# Minibinder designs against a Paramacrobiotus fatty acid-binding protein-like target

The target is the fatty acid-binding protein-like protein of *Paramacrobiotus metropolitanus*.

Target sequence: MAKIAGKYEYQNDDGNFEQYLRATGLSEEHIEIGKQLRPTLEFSKSGDEYTMKITSEVINKDVKFKLNEEVNEKTPSGKNIKATYTLNGDRLVQKQTLESGFTATIDHEFRDDGLTLTYTWNGGKAVRHYKRV

Starting binder: SRLEEFLERIRRLDLSPEEERQLEAVRRVAEAFSKIAASAFDRIVEEASESSPREILRELADFIEEVRSYFN

Predicted starting complex, target first:
């Protein structure tokens, strides 16, 4: 808990993030935009509800969730994205399912100095690194 | 380009804080990014040629949000 709350700025990735974007089925045009997004993540908790605030020069969004409760997000085009969050020590595990049936796990590993996101799907793995600020 | 003409037109409007954030997102993508991303914005603006600048801004912002929705 204490390690999770905080603000984390994007640093870099392992070069495999584009593979994740392609696996989701996004168009080439969306993939090119997605490759450029470098968000800042800010986590907080109030009671049993978590907020992940996602910000950048281009976006500002709050994702609210409770552990072990599925949430549903609609994209602007009306597609549904489902996610369930579980917590294991300093690891917050997000299981994401798209309308196509595509499923990925996003493992958030919190440390005193940063945050590592590991995306795992059938066919690949990608890692993004954030610095705690 | 059509996108550049749009950017000139929308500069003349008094935008809300949300619209300012959307415009900054569009500018960043258009100025920093690959020709593929810029061409997509150009196409959106051209296809919406009879829409108001505010409507076009929302379409561009929605395009960015669509991809953002898939990851953190």
């Amino acid at each position: 808990m204490a390690k999770i709350a905080g603000k984390y700025e994007y640093q870099n990735d392992d070069g495999n993030f584009e593979q994740y974007l392609r696996a989701t089925g996004l168009s080439e045009e969306h993939i090119e935009i997605g490759k450029q997004l470098r968000p800042t993540l800010e986590f907080s908790k109030s009671g049993d509800e978590y907020t992940m605030k996602i910000t950048s020069e281009v976006i500002n969004k709050d994702v609210k969730f409770k552990l072990n409760e599925e949430v549903n997000e609609k994209t602007p085009s009306g597609k549904n994205i489902k996610a369930t969050y579980t917590l294991n020590g300093d690891r917050l595990v997000q299981k994401q399912t798209l309308e196509s049936g595509f499923t990925a796990t996003i493992d958030h590993e919190f440390r005193d100095d940063g945050l590592t996101l590991t995306y795992t799907w059938n066919g690949g793995k990608a890692v993004r690194h954030y610095k705690r600020v | 380009s059509r996108l550049e003409e749009f950017l000139e037109r929308i500069r003349r409007l008094d935008l809300s804080p949300e619209e300012e954030r959307q415009l900054e997102a569009v500018r960043r993508v258009a100025e920093a990014f690959s020709k593929i991303a810029a061409s997509a914005f150009d196409r959106i603006v051209e296809e919406a040629s009879e829409s108001s600048p505010r409507e076009i801004l929302r379409e561009l912002a929605d395009f960015i949000e669509e991809v953002r929705s898939y990851f953190n």

All structures here are modeled, so every effect on binding is a prediction rather than a measurement.

## Helix 4 and the C-terminus

The first design combines F63L and E66D in binder helix 4, and predicted affinity falls. In the parent, F63 lies against target E29, H30 and I33, while E66 hydrogen-bonds to target T75 and S77. The smaller side chains may reach these partners poorly, but the mutant has no reliable pose to confirm this. The starting binder remains the parent.

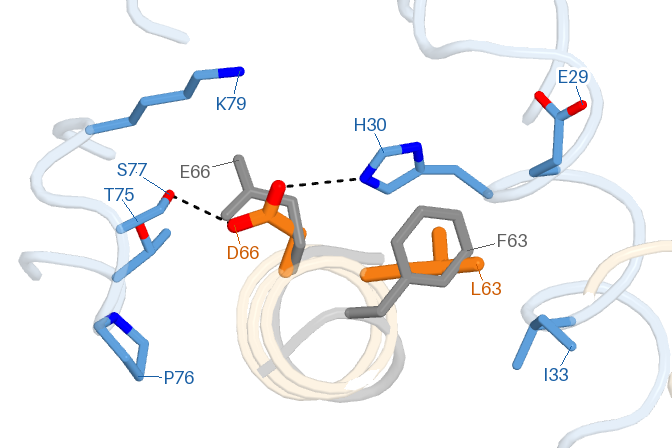
F63L and E66D near target E29, H30, I33, T75 and S77, with old side chains in gray, new ones in orange and target residues in blue. Each close-up shows one of several predicted models, with close polar atoms joined by dashes; the text counts only contacts that most of the models share.

With V67L and R68A, predicted affinity rises. L67 keeps valine's contacts with target H30, I33 and G34, though not L26. R68 had a salt bridge to target E73 but sat near the positive target K61; A68 instead hydrogen-bonds to K61 through its backbone. Relief of repulsion may help, as may leucine's fit, but their effects cannot be separated. Both mutations carry forward.

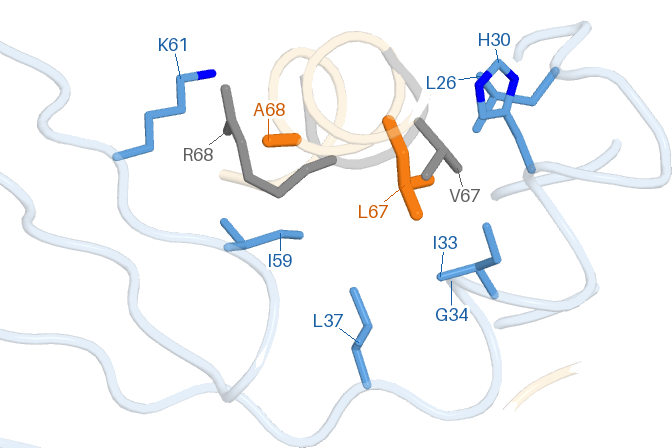
V67L and R68A with target H30, I33, G34, I59 and K61.

F71M raises predicted affinity and joins the parent. Methionine touches the same target residues as phenylalanine did: F17, G34 and L37. Nearby, binder F63, I64 and A68 gain packing on target I33, V58 and K61, respectively, while binder S69 leaves target T75. A flexible hydrophobic side chain may let helix 4 settle more snugly.

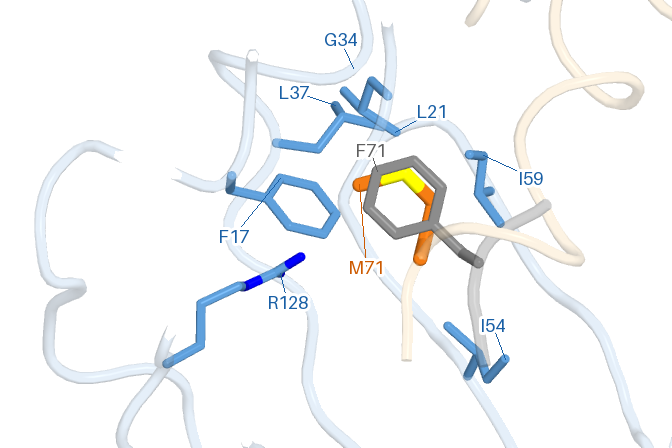
F71M among target F17, L21, G34 and L37.

Pairing F63R with E66Y makes predicted affinity fall sharply, and neither is kept. The mutations remove both the ring lying on target H30 and I33 and the carboxylate bonded to target T75 and S77. Either loss could matter, and the new contacts cannot be modeled with confidence.

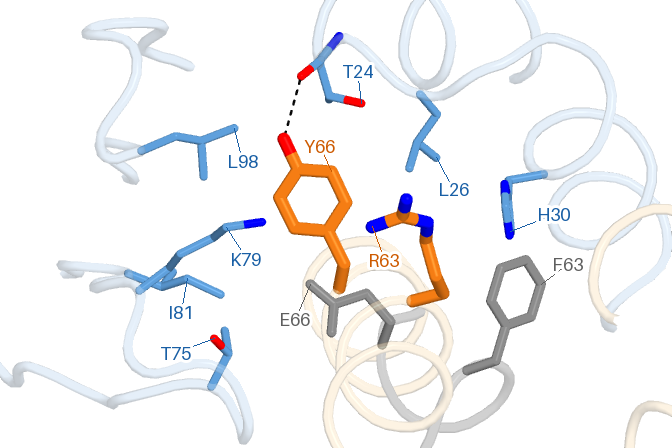
F63R and E66Y with target L26, H30, T75 and K79.

L67K with Y70E also brings a steep fall in predicted affinity. The parent's L67 rests on the target helix around I33, and its Y70 sits among target T24, L26, I81 and L98. Burying charges in these largely nonpolar sites is probably costly, although no dependable pose emerges. The parent stands.

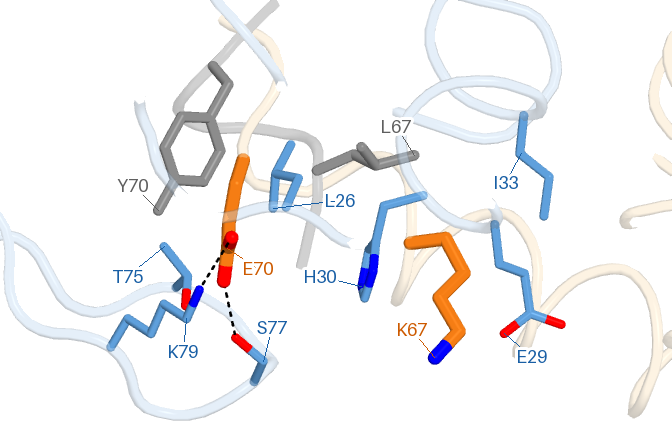
L67K and Y70E with target L26, H30, I33 and K79.

For Y70F with N72Q, predicted affinity is about unchanged. F70 keeps the tyrosine's packing and adds target Y20, suggesting that the hydroxyl is dispensable. At the binder's C-terminus, Q72 retains hydrogen bonds to target Q94 and Y119, loses the one to H108 and gains a backbone bond to R128. These changes may offset one another, and the pair is not adopted.

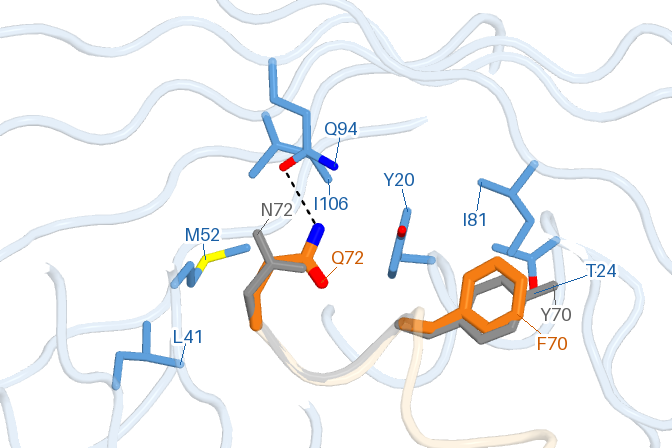
Y70F and N72Q with target Y20, T24, L41, M52 and Q94.

## Contacts around the target's P76 loop and E29

When E66D is made alone, predicted affinity falls. Aspartate still hydrogen-bonds to the side chain and backbone of target S77, but loses the bond to T75 and the packing on T75 and H30. Binder F63 also slips off target I33. Since the charge is the same, glutamate's extra reach seems to be what counts, and E66 stays.

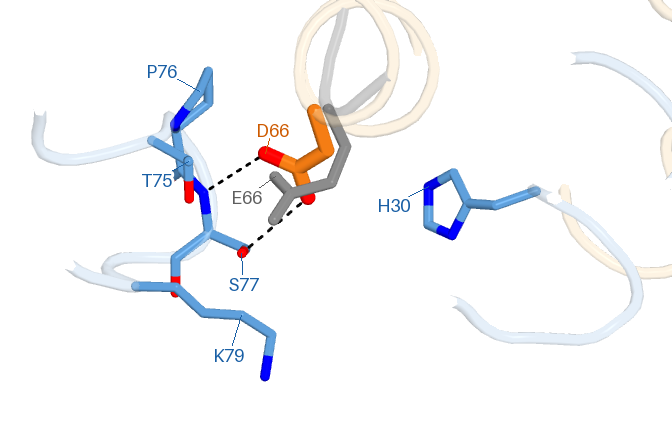
E66D beside target H30, T75, P76 and S77.

Combining A40G in helix 3 with E66L sends predicted affinity down sharply. Glycine removes the methyl group that touched target E29 and may loosen the binder helix. Leucine cannot supply glutamate's hydrogen bonds to target T75 and S77. The pose is too uncertain to test either explanation, and both mutations are dropped.

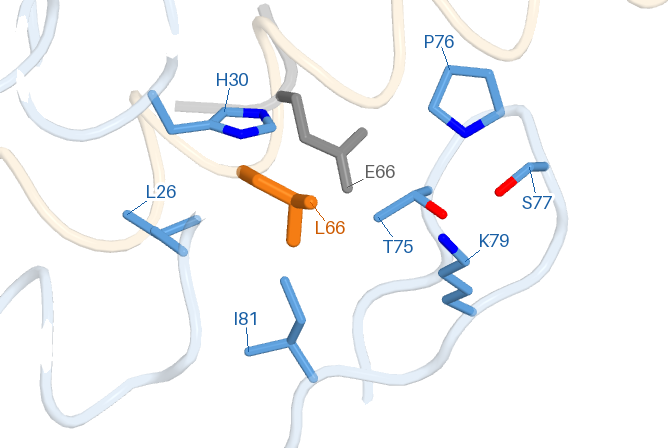
E66L with target H30, T75, S77 and K79.

I36Y, also in helix 3, leaves predicted affinity about level. Tyrosine lies against target E29 and E32, just as isoleucine did. Elsewhere, binder M71 gains target L21 while binder F33 loses target I33. This acidic patch seems to accept a larger side chain without rewarding it, so the parent keeps I36.

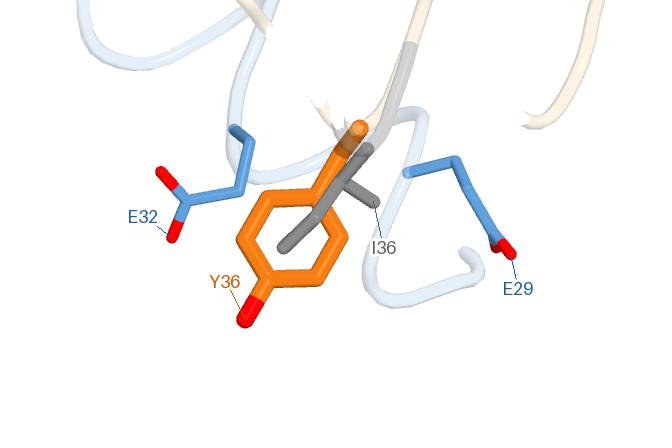
I36Y next to target E29 and E32.

After E65V in helix 4, predicted affinity hardly moves. The glutamate only grazes target V58, I59, N60 and P76, so there is apparently little to lose. Valine makes firmer contact with P76, while binder F33 loses its backbone hydrogen bond to target Q36. The mutation is not retained.

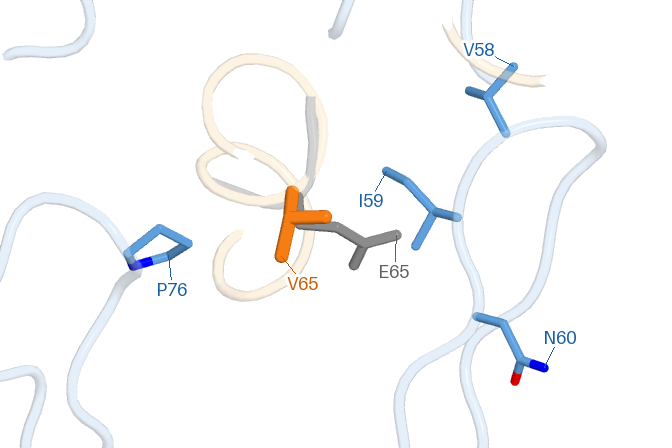
E65V with target V58, I59, N60 and P76.

D62R and F63L together lower predicted affinity. R62 touches target P76 as aspartate did, but L63 keeps only the packing on target H30, giving up E29, I33 and the backbone bond to H30. Binder I36 and A37 also lose contacts, although F41, I44 and L67 gain some. The missing ring is a plausible cause, but the charge reversal could contribute. The parent is unchanged.

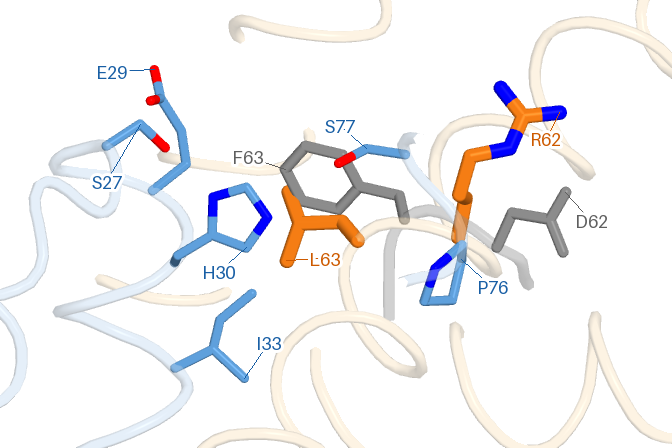
D62R and F63L with target E29, H30, I33 and P76.

## The binder's C-terminal end in the target pocket

With L67Y, predicted affinity falls steeply. Tyrosine touches target G34 and L37 but abandons H30 and I33. The disturbance extends along the binder: M71 trades target G34 for P39, and N72 loses target L41 and its hydrogen bond to H108. The ring appears too bulky to sit where leucine does, and L67 is retained.

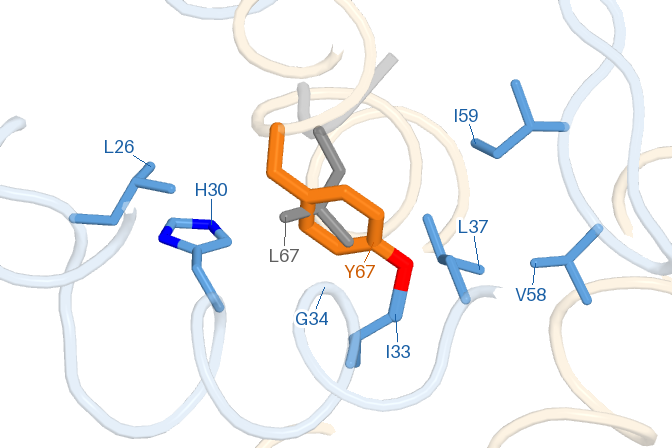
L67Y among target H30, I33, G34 and L37.

N72L makes little difference to predicted affinity. Asparagine's side-chain hydrogen bonds to target Q94 and H108 disappear, as does its backbone bond to Y119. Leucine instead nestles against target M52, I54 and V63, with a backbone bond to H108. In this mixed polar and nonpolar site, packing may substitute for hydrogen bonding. The parent keeps N72.

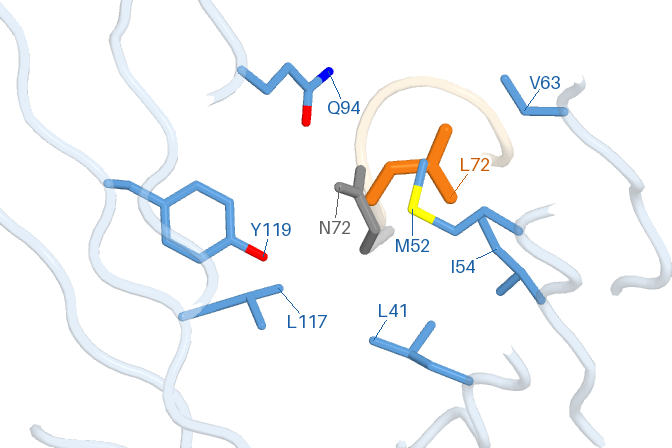
N72L with target M52, I54, V63 and Q94.

The design carrying E66T and A68D shows a large fall in predicted affinity and is set aside. Threonine is probably too short to span target H30, T75 and S77 as glutamate does. D68 might pair with target K61, which alanine touches, but could also be repelled by target E73. No trustworthy pose is available to check these ideas.

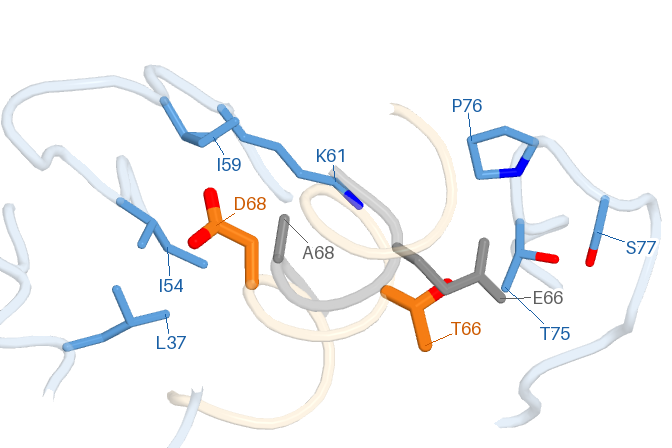
E66T and A68D with target I59, K61, T75 and S77.

## Helix 2 and the target's E57–V58 loop

R28K with A32G produces a large rise in predicted affinity, and this design becomes the parent. K28 gives up arginine's salt bridge to target E57 and lies along both E57 and V58. A32 only brushed target Q36, and G32 has no consistent partner. Farther away, binder M71 gains a backbone hydrogen bond to target R128. The binder may seat differently, but these modest changes do not explain the size of the gain or show which mutation supplies it.

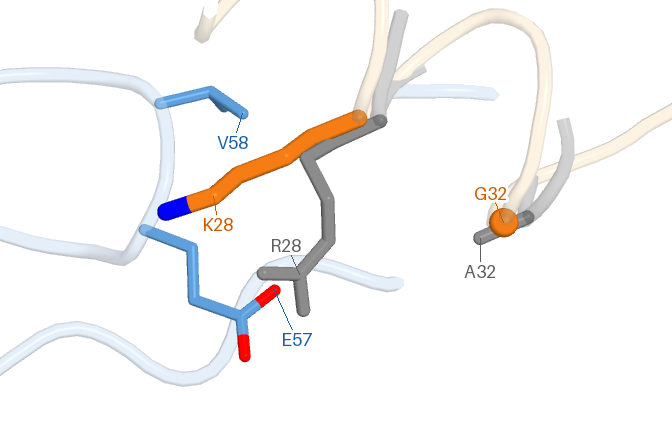
R28K and A32G with target E57 and V58.

On introducing A25Y and F33H, predicted affinity falls heavily. Y25 exchanges alanine's packing on target V58 for a hydrogen bond to the backbone of target N60. F33 had covered target I33, Q36 and L37, whereas H33 merely skims target E57. Binder V29 also loses target I33, suggesting that helix 2 has moved off its hydrophobic seat. Neither mutation is kept.

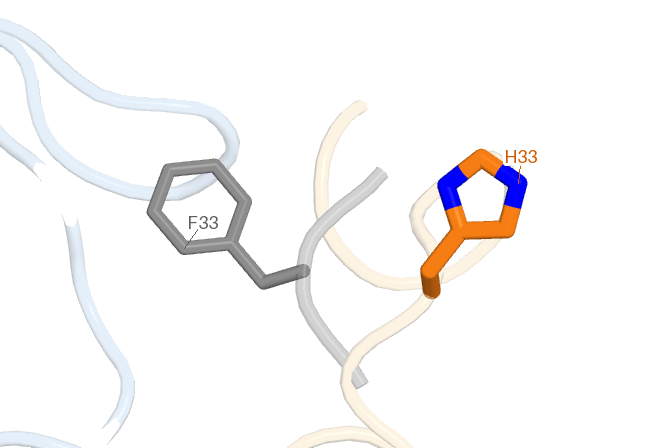
F33H, with the old binder overlaid on the new pose and no target residue close enough to draw.

## What the target wants from a binder

The best design carries R28K, A32G, V67L, R68A and F71M, and its predicted affinity is far above that of the starting binder.

Final binder: SRLEEFLERIRRLDLSPEEERQLEAVRKVAEGFSKIAASAFDRIVEEASESSPREILRELADFIEELASYMN

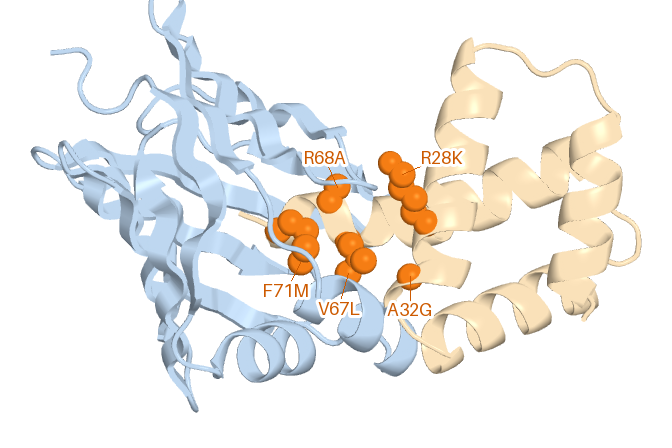
The whole final complex, with the target in pale blue, the binder in pale orange and side chains that differ from the start as orange spheres.

The predictions favor an interface carried by binder helix 4. The clearest requirements are glutamate at 66, long enough to bond to both target T75 and S77, and a medium aliphatic residue such as leucine at 67, against target H30, I33 and G34. At 71, methionine is preferred to phenylalanine. Evidence from paired mutations supports phenylalanine at 63, alanine at 68 beside target K61, and an aromatic ring at 70.

On binder helix 2, the models favor K28 together with G32, and a small residue at 25 together with a hydrophobic ring at 33. Binder positions 36, 65 and 72 tolerate the substitutions tried, with no clear predicted gain.

The predictions argue against shortening E66 or putting tyrosine at 67. Less directly, they disfavor charges at binder positions 63, 67, 68 and 70, and changes that strip packing from the target helix around H30 and I33.